Minibinder variants against protein-ribulosamine 3-kinase

The target is protein-ribulosamine 3-kinase from Ustilaginaceae.

Target sequence: MALDKSLEAILHSECSHLGSQFTSRNATCVIAKPSGRSLFAKVSSSVEQTIGEAESLKALTLALGTETNEARLTPEVHSSGKTADGRAYLVTDYLQLRPSIGRAGQKRLGKRLAEMHKRGINRDGCFGFDVATFCGVTRQDNSWNTSWPKFWEDQRIGDLVNRIFAEQGDSELKDLETQMRDKVYPVLLAPLEGKVKPSILHGDLWSGNAGTVVDSGEPALFDP

Starting binder sequence: DKRELIQQYRKFLLELIKYAKDDGIDITDEEERELIRIWNKLLDKIEKWLVKKWDKRKKKRRQ

Folding the sequences together gives this model.
Amino acid sequence: MALDKSLEAILHSECSHLGSQFTSRNATCVIAKPSGRSLFAKVSSSVEQTIGEAESLKALTLALGTETNEARLTPEVHSSGKTADGRAYLVTDYLQLRPSIGRAGQKRLGKRLAEMHKRGINRDGCFGFDVATFCGVTRQDNSWNTSWPKFWEDQRIGDLVNRIFAEQGDSELKDLETQMRDKVYPVLLAPLEGKVKPSILHGDLWSGNAGTVVDSGEPALFDP
Amino acid sequence: DKRELIQQYRKFLLELIKYAKDDGIDITDEEERELIRIWNKLLDKIEKWLVKKWDKRKKKRRQ
């Protein structure tokens, strides 16, 4: 299996501390030599999505405490950026995952997410993130907002409703959103104004992005 | 997967209702049922759309 030439050049220029030679094991797994270390390496024409994945992983790693061995919850990002041919790349630790996280793994994941909330990175009482992130192929609006209720209403639910309406013209959906704004949000969300602590948002954490690290048995988070 | 996100949003509604009641907001049983109905119907439509997007992304094996 041949290693992408742009990715190989990047591995040598950006990741030489990880190895002197790199070989492809499969589409996303690269072996660094002489150590035998496995790396996750991805090159994609979906530039904004790949950059968003990289920045999300970096933020999660920082929030979860890279000063400890607990960095295994999220793979460390060794390098990310654009290739010379205009694609995006991402190089991280390779975490071999099992199909399911298990009950014990889910409990540890919840505990680590709580720790992430305590250590969270935010901007002076604002909610959001510096770059776009994606739920699957759907771009999320992460523009900084000082109001958590408005962030939820406009940038999460409202953004989705607008996207769906633009594709399908579902007037019942827009009516339901109007009912949400008239009847639900004033009762349930408006009282939270000023009471919610800003933190890194968990909306991109899915069961499909979580698993059990085969080598350690610890749960891990990543965006495939 | 994507359905777990929507399920978290459904659970989030229950937490919001509890928080509002603990904060002294008077929500009758009828009002609570209406809030739940509107919230979950909206999420049903969003979930349906997300599932369609997921299916298209997996694409067909013959194109």

All structures and outcomes here come from comparing computed predictions, and none is measured.

After p.Leu42Ile, the binder is predicted to bind about as well as the starting design, which remains the baseline. Leu42, on the binder's second helix, rests against target Leu173, Leu176 and Met180. Isoleucine keeps these partners and adds Val161 and Glu177, but the two similarly sized hydrophobic side chains appear to serve this patch equally well.

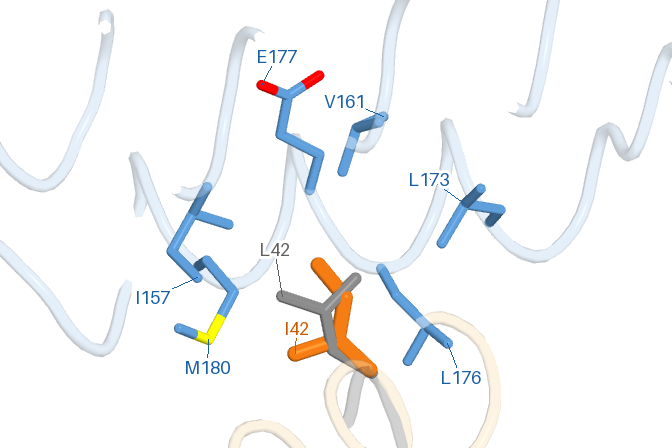
The p.Leu42Ile site, with the old side chain gray, the new one orange, and target residues including Leu173, Leu176 and Met180 blue. These views use one predicted model apiece and draw its polar contacts as dashes; the text counts only contacts that most of the models share.

With p.Ile27Val/p.Arg62Gly, the binder's modelled hold stays about the same. In the binder's loop, the shorter valine only grazes target Val187, against which isoleucine sits firmly. Binder position 62 has no lasting target contact as either residue.

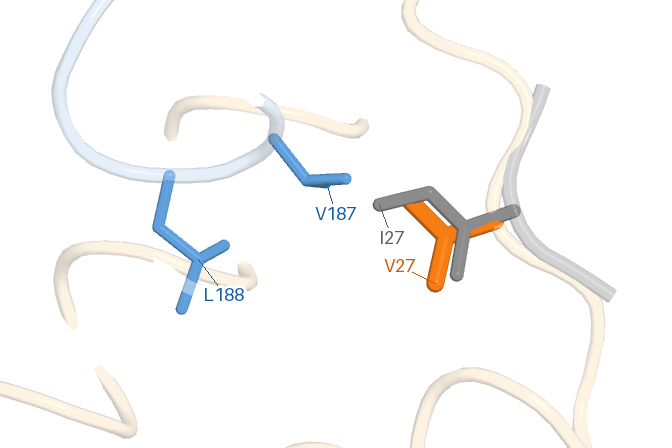
Binder mutation p.Ile27Val beside target Val187 and Leu188.

The predicted outcome for p.Ile38Tyr is a loss against the baseline. Ile38, on the binder's second helix, nestles among target Gln179, Met180, Lys183 and Val184. The tyrosine design cannot be placed reliably, so its contacts are unknown; the ring may simply be too bulky here.

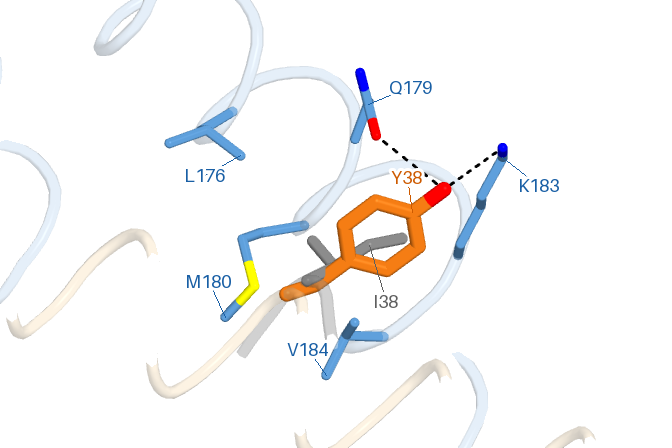
Binder mutation p.Ile38Tyr with target Gln179, Met180, Lys183 and Val184.

The p.Leu5Asp design roughly matches the baseline in computed affinity. Both residues, on the binder's first helix, touch target Cys135. Tolerance of a charge in place of leucine suggests that hydrophobic burial contributes little here.

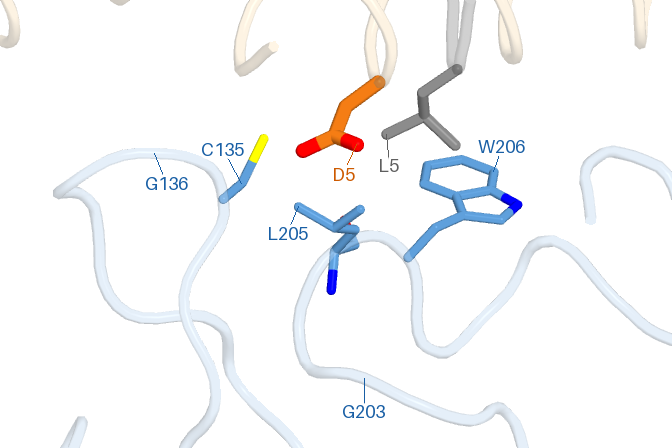
Binder mutation p.Leu5Asp near target Cys135, Gly136 and Trp206.

For p.Asp1Gly/p.Leu35Tyr, predicted affinity shows a large improvement, and both mutations enter the baseline. Binder position 1 has no stable target contact before or after. On the second helix, Leu35 meets target Val184 and Leu188, while tyrosine also covers Val187. Elsewhere, binder Leu13 gains target Leu188, binder Trp39 trades target Val184 for Ile157, and binder Ile38 loses target Lys183 and Val184. A broad ring covering this hydrophobic stretch of helix is a plausible cause, although neither mutation is tested alone.

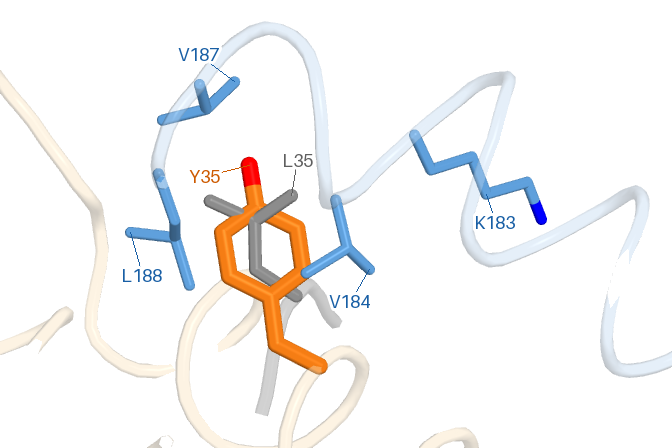
Binder mutation p.Leu35Tyr with target Val184, Val187 and Leu188.

After p.Lys2Arg/p.Ile38Val, the binder is expected to bind much like the new baseline. Binder Lys2 only brushes the target loop from Cys135 to Val137, and arginine finds no lasting partner. Binder Val38 retains target Gln179 and Met180 and adds Leu176. Set beside the tyrosine result, this suggests that position 38 suits compact aliphatic side chains.

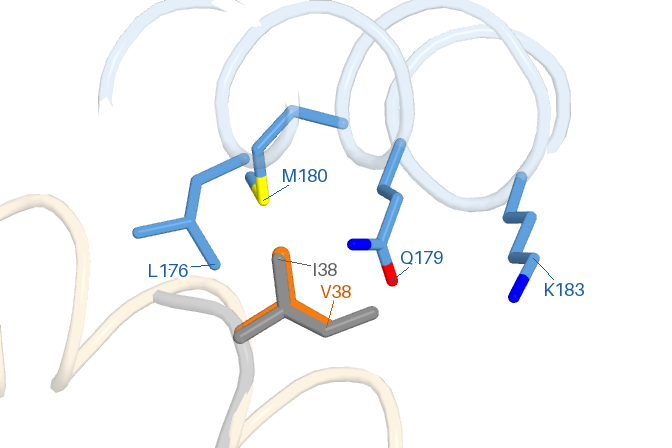
Binder mutation p.Ile38Val with target Leu176, Gln179 and Met180.

With p.Gln8Arg/p.Trp39Phe present, the predicted hold is essentially unchanged. Neither residue at binder position 8 engages the target steadily. Binder Trp39 spans target Trp152, Ile157 and Met180, whereas the smaller phenylalanine reaches only Met180. New contacts from binder Leu5 to target Cys135 and binder Ile46 to target Leu160 may compensate.

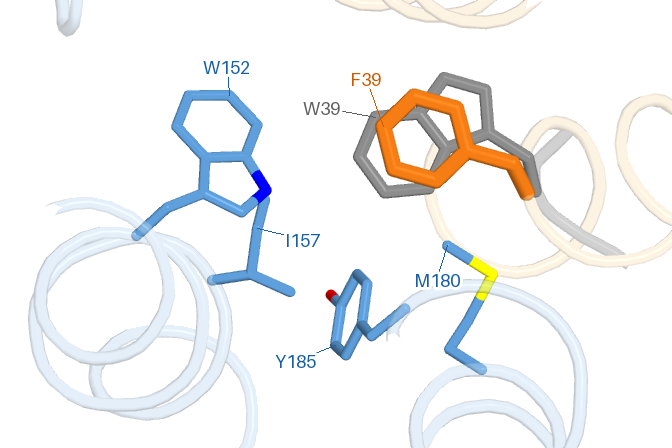
Binder mutation p.Trp39Phe with target Trp152, Ile157 and Met180.

The computed outcome for p.Leu5Trp is a wash. In this baseline, binder Leu5 lies against target Trp206, and tryptophan touches both Trp206 and Cys135. Since neither a small acid nor a large aromatic shifts the result, position 5 appears permissive.

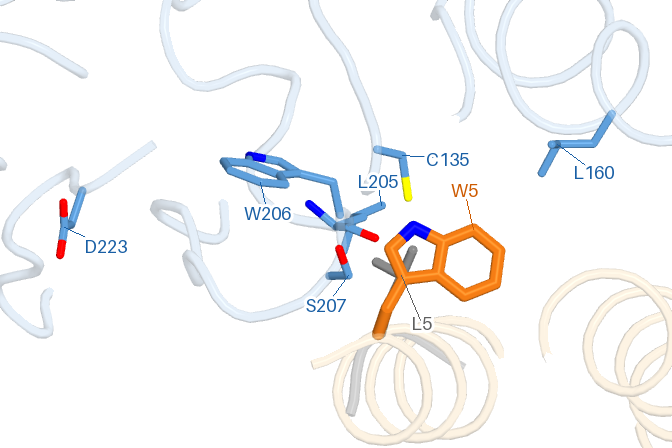
Binder mutation p.Leu5Trp near target Cys135 and Trp206.

The p.Phe12Gly/p.Ile38Val design has a predicted affinity level with the baseline. Glycine removes the first-helix ring that leans on target Trp148 and Trp152, and the salt bridge from binder Asp23 to target Lys195 also disappears. Binder Val38 again adds target Leu176. The contacts do not explain why losing so much aromatic packing is tolerated.

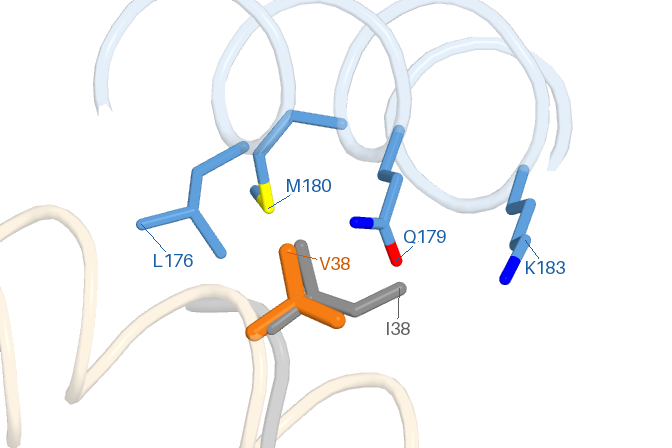
Binder mutation p.Ile38Val amid target Leu176, Gln179, Met180 and Lys183.

For p.Ile17Trp/p.Leu42Met, modelled affinity declines from the baseline. Position 17, on the binder's first helix, keeps target Leu188, while position 42 leaves target Leu173 and Leu176 for Ile157, Glu177 and Met180. The whole binder shifts: its Leu13 and Leu16 lose target Leu188, and its Ile25 loses target Pro191. Fresh contacts with target Cys135, Lys183 and Val184 apparently do not make up for this. Either the bulky tryptophan or the longer methionine could be unseating the helices.

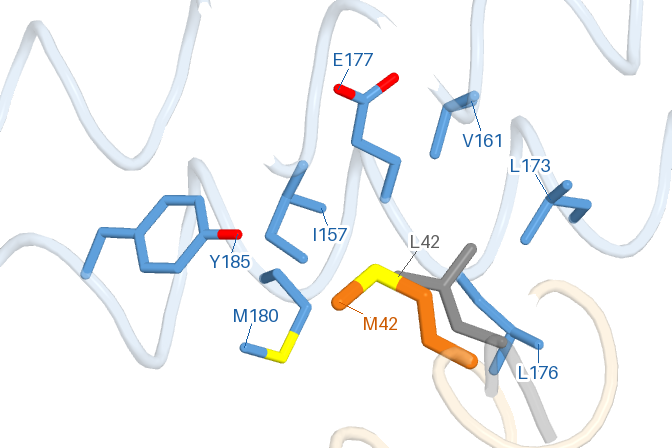
Binder mutation p.Leu42Met with target Ile157, Leu173, Leu176, Glu177 and Met180.

After p.Tyr9Met/p.Ile17Phe, the binder is predicted to bind more loosely. Tyr9, on its first helix, fits against target Trp152, Ile157 and Trp206, whereas methionine only skims the first two. Binder Phe17 keeps target Leu188, but binder Tyr35 loses it and instead meets target Lys183, hydrogen bonding to its backbone. Binder Phe12 gains target Leu189. The cost could come from the missing ring at position 9, crowding by the new ring at 17, or both.

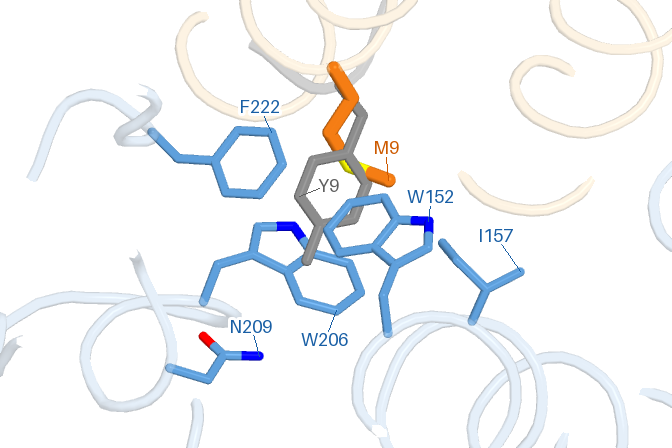
Binder mutation p.Tyr9Met with target Trp152, Ile157 and Trp206.

With p.Lys2Pro, the binder's predicted hold tightens, and this design becomes the baseline. Lysine lightly touches target Cys135, Gly136 and Val137, and proline just grazes Cys135, so direct contact explains little. However, binder Leu5 gains target Cys135, and binder Leu50 gains target Thr138. Proline restricts the backbone and often suits the start of a helix, so it may help settle this end of the binder against the target loop.

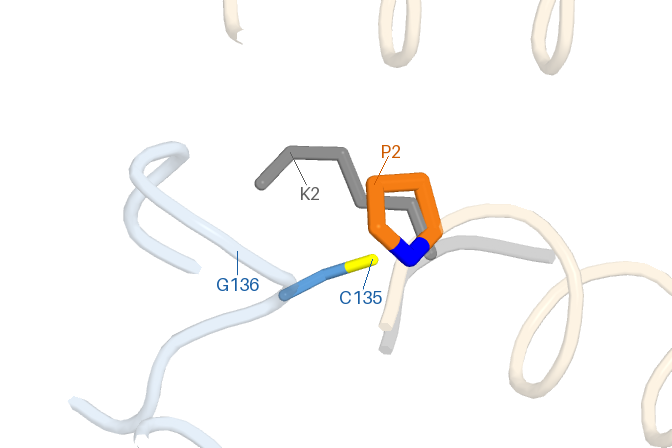
Binder mutation p.Lys2Pro near target Cys135 and Gly136, with the old binder laid onto the new pose.

Against this baseline, p.Gln8Glu/p.Arg57Ala brings no clear predicted gain or loss. Binder position 8 exchanges a glancing contact with target Asp223 for a hydrogen bond to Ser207. Near the end of the second helix, alanine meets target Val137 as arginine does, and binder Pro2 gains target Gly136. The new hydrogen bond may merely replace one with water.

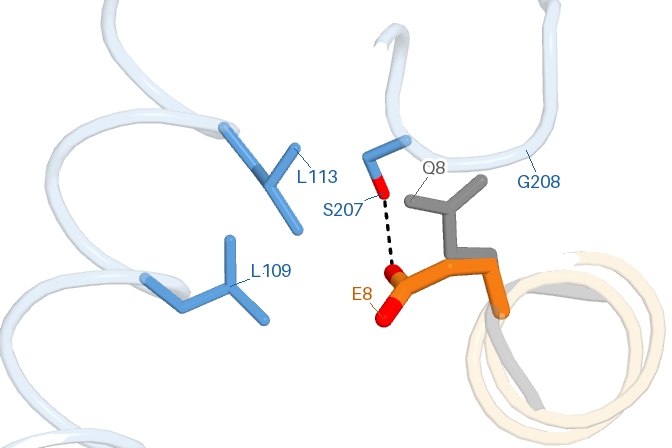
Binder mutation p.Gln8Glu near target Ser207 and Gly208, with the old binder overlaid on the new pose.

The p.Leu50Met design is comparable to the baseline in computed affinity. On the binder's second helix, methionine preserves leucine's contact with target Thr138 and extends to Cys135. Reaching further along this loop seems to add little.

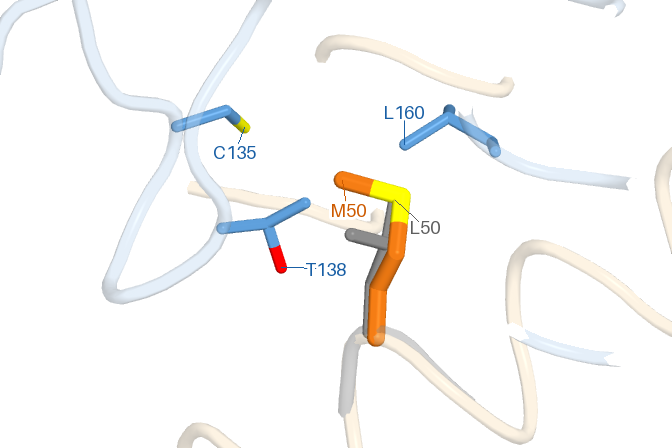
Binder mutation p.Leu50Met near target Cys135 and Thr138, with the old binder overlaid on the new pose.

For p.Lys56Glu, predicted affinity shows no real departure from the baseline. Neither side chain at this second-helix position stays in contact with the target, which probably explains why reversing the charge is tolerated. Binder Leu50 picks up target Cys135 without evident benefit.

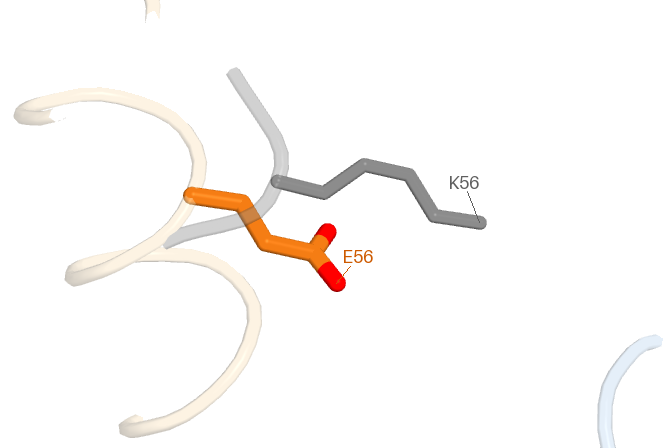
Binder mutation p.Lys56Glu, with no target residue close enough to draw.

After p.Phe12Glu/p.Leu13Tyr, the binder is expected to bind more weakly. Binder Glu12 gives up target Trp148 and scarcely reaches Trp152. Next door, Tyr13 keeps target Leu188 and adds Val184, while binder Leu16 loses target Leu188 and binder Ile46 gains target Ile157. Because glycine is tolerated at position 12 in an earlier design, ring loss alone is an unlikely explanation. A charge beside the target's tryptophans, or crowding by Tyr13, fits better.

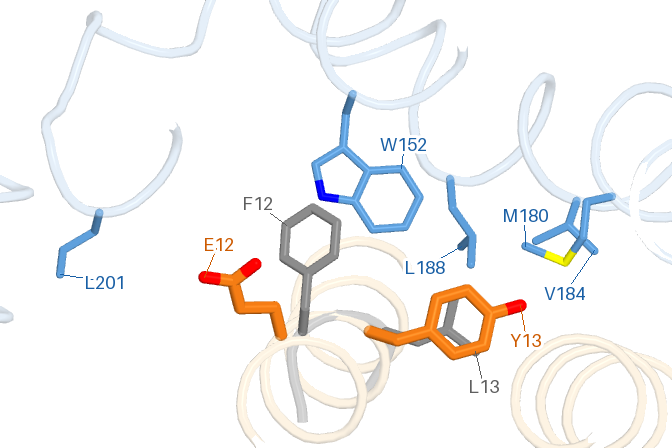
Binder mutations p.Phe12Glu/p.Leu13Tyr near target Trp152, Val184 and Leu188, with the old binder overlaid on the new pose.

With p.Arg57Tyr, the modelled hold remains much the same. Tyrosine takes over arginine's contact with target Val137, which binder Trp54 now touches too. Arginine, alanine and tyrosine all fare alike, suggesting little preference at this site.

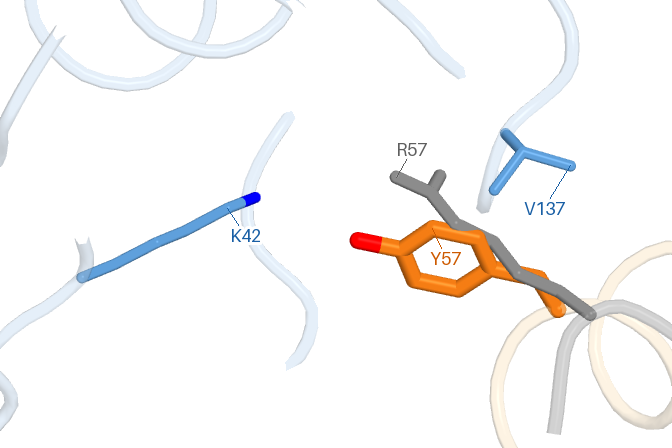
Binder mutation p.Arg57Tyr near target Lys42 and Val137, with the old binder overlaid on the new pose.

The predicted outcome for p.Gln8Arg/p.Arg57Ala is a wash against the baseline. Binder Arg8 turns glutamine's faint contact with target Asp223 into a salt bridge, and binder Ala57 retains target Val137. The cost of stripping water from the charges may cancel their attraction.

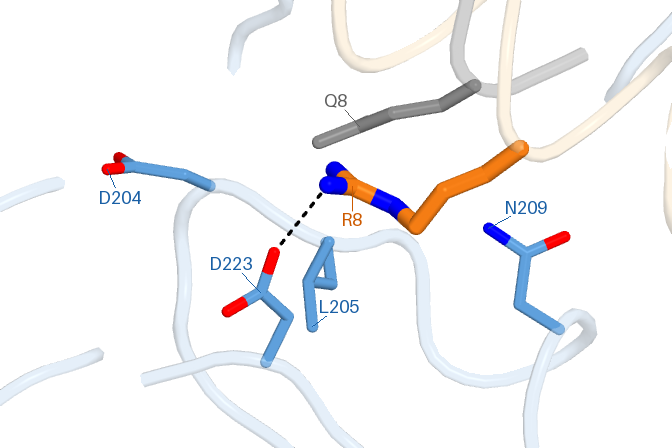
Binder mutation p.Gln8Arg near target Asp204, Asn209 and Asp223.

The best design overall carries p.Asp1Gly/p.Lys2Pro/p.Leu35Tyr and is predicted to bind far better than the start.

Final binder sequence: GPRELIQQYRKFLLELIKYAKDDGIDITDEEEREYIRIWNKLLDKIEKWLVKKWDKRKKKRRQ

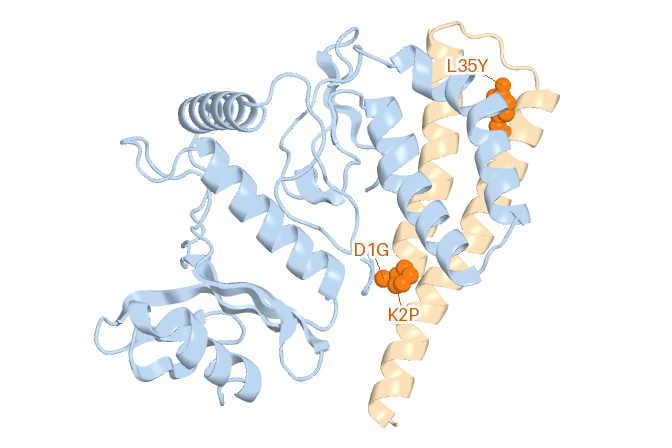
The final complex, with the target pale blue, the binder pale orange, and side chains that differ from the start as orange spheres.

The predictions favor a binder that covers the target's hydrophobic helices with closely fitted side chains. Binder Tyr35 lies across target Val184, Val187 and Leu188, with binder Leu13, Leu16 and Ile17 also gathered around Leu188. The binder's aromatic Tyr9 meets target Trp152 and Ile157, and either tryptophan or phenylalanine at 39 reaches target Met180. Branched aliphatic residues suit binder positions 38 and 42, facing the target helix from Leu173 to Met180. Proline is favored at binder position 2, perhaps for its backbone shape.

Around this core, binder Glu34 pairs with target Lys183, binder Lys45 with target Asp170 and Glu172, and binder Trp49 and Lys53 with target Glu167, although no design tests these positions. Extra contacts from binder positions 5, 8 and 50 bring no clear predicted gain. The predictions argue against tyrosine at binder position 38. Less certainly, because the mutations come in pairs, they also disfavor aromatics at 13 or 17, glutamate at 12, and methionine at 9 or 42.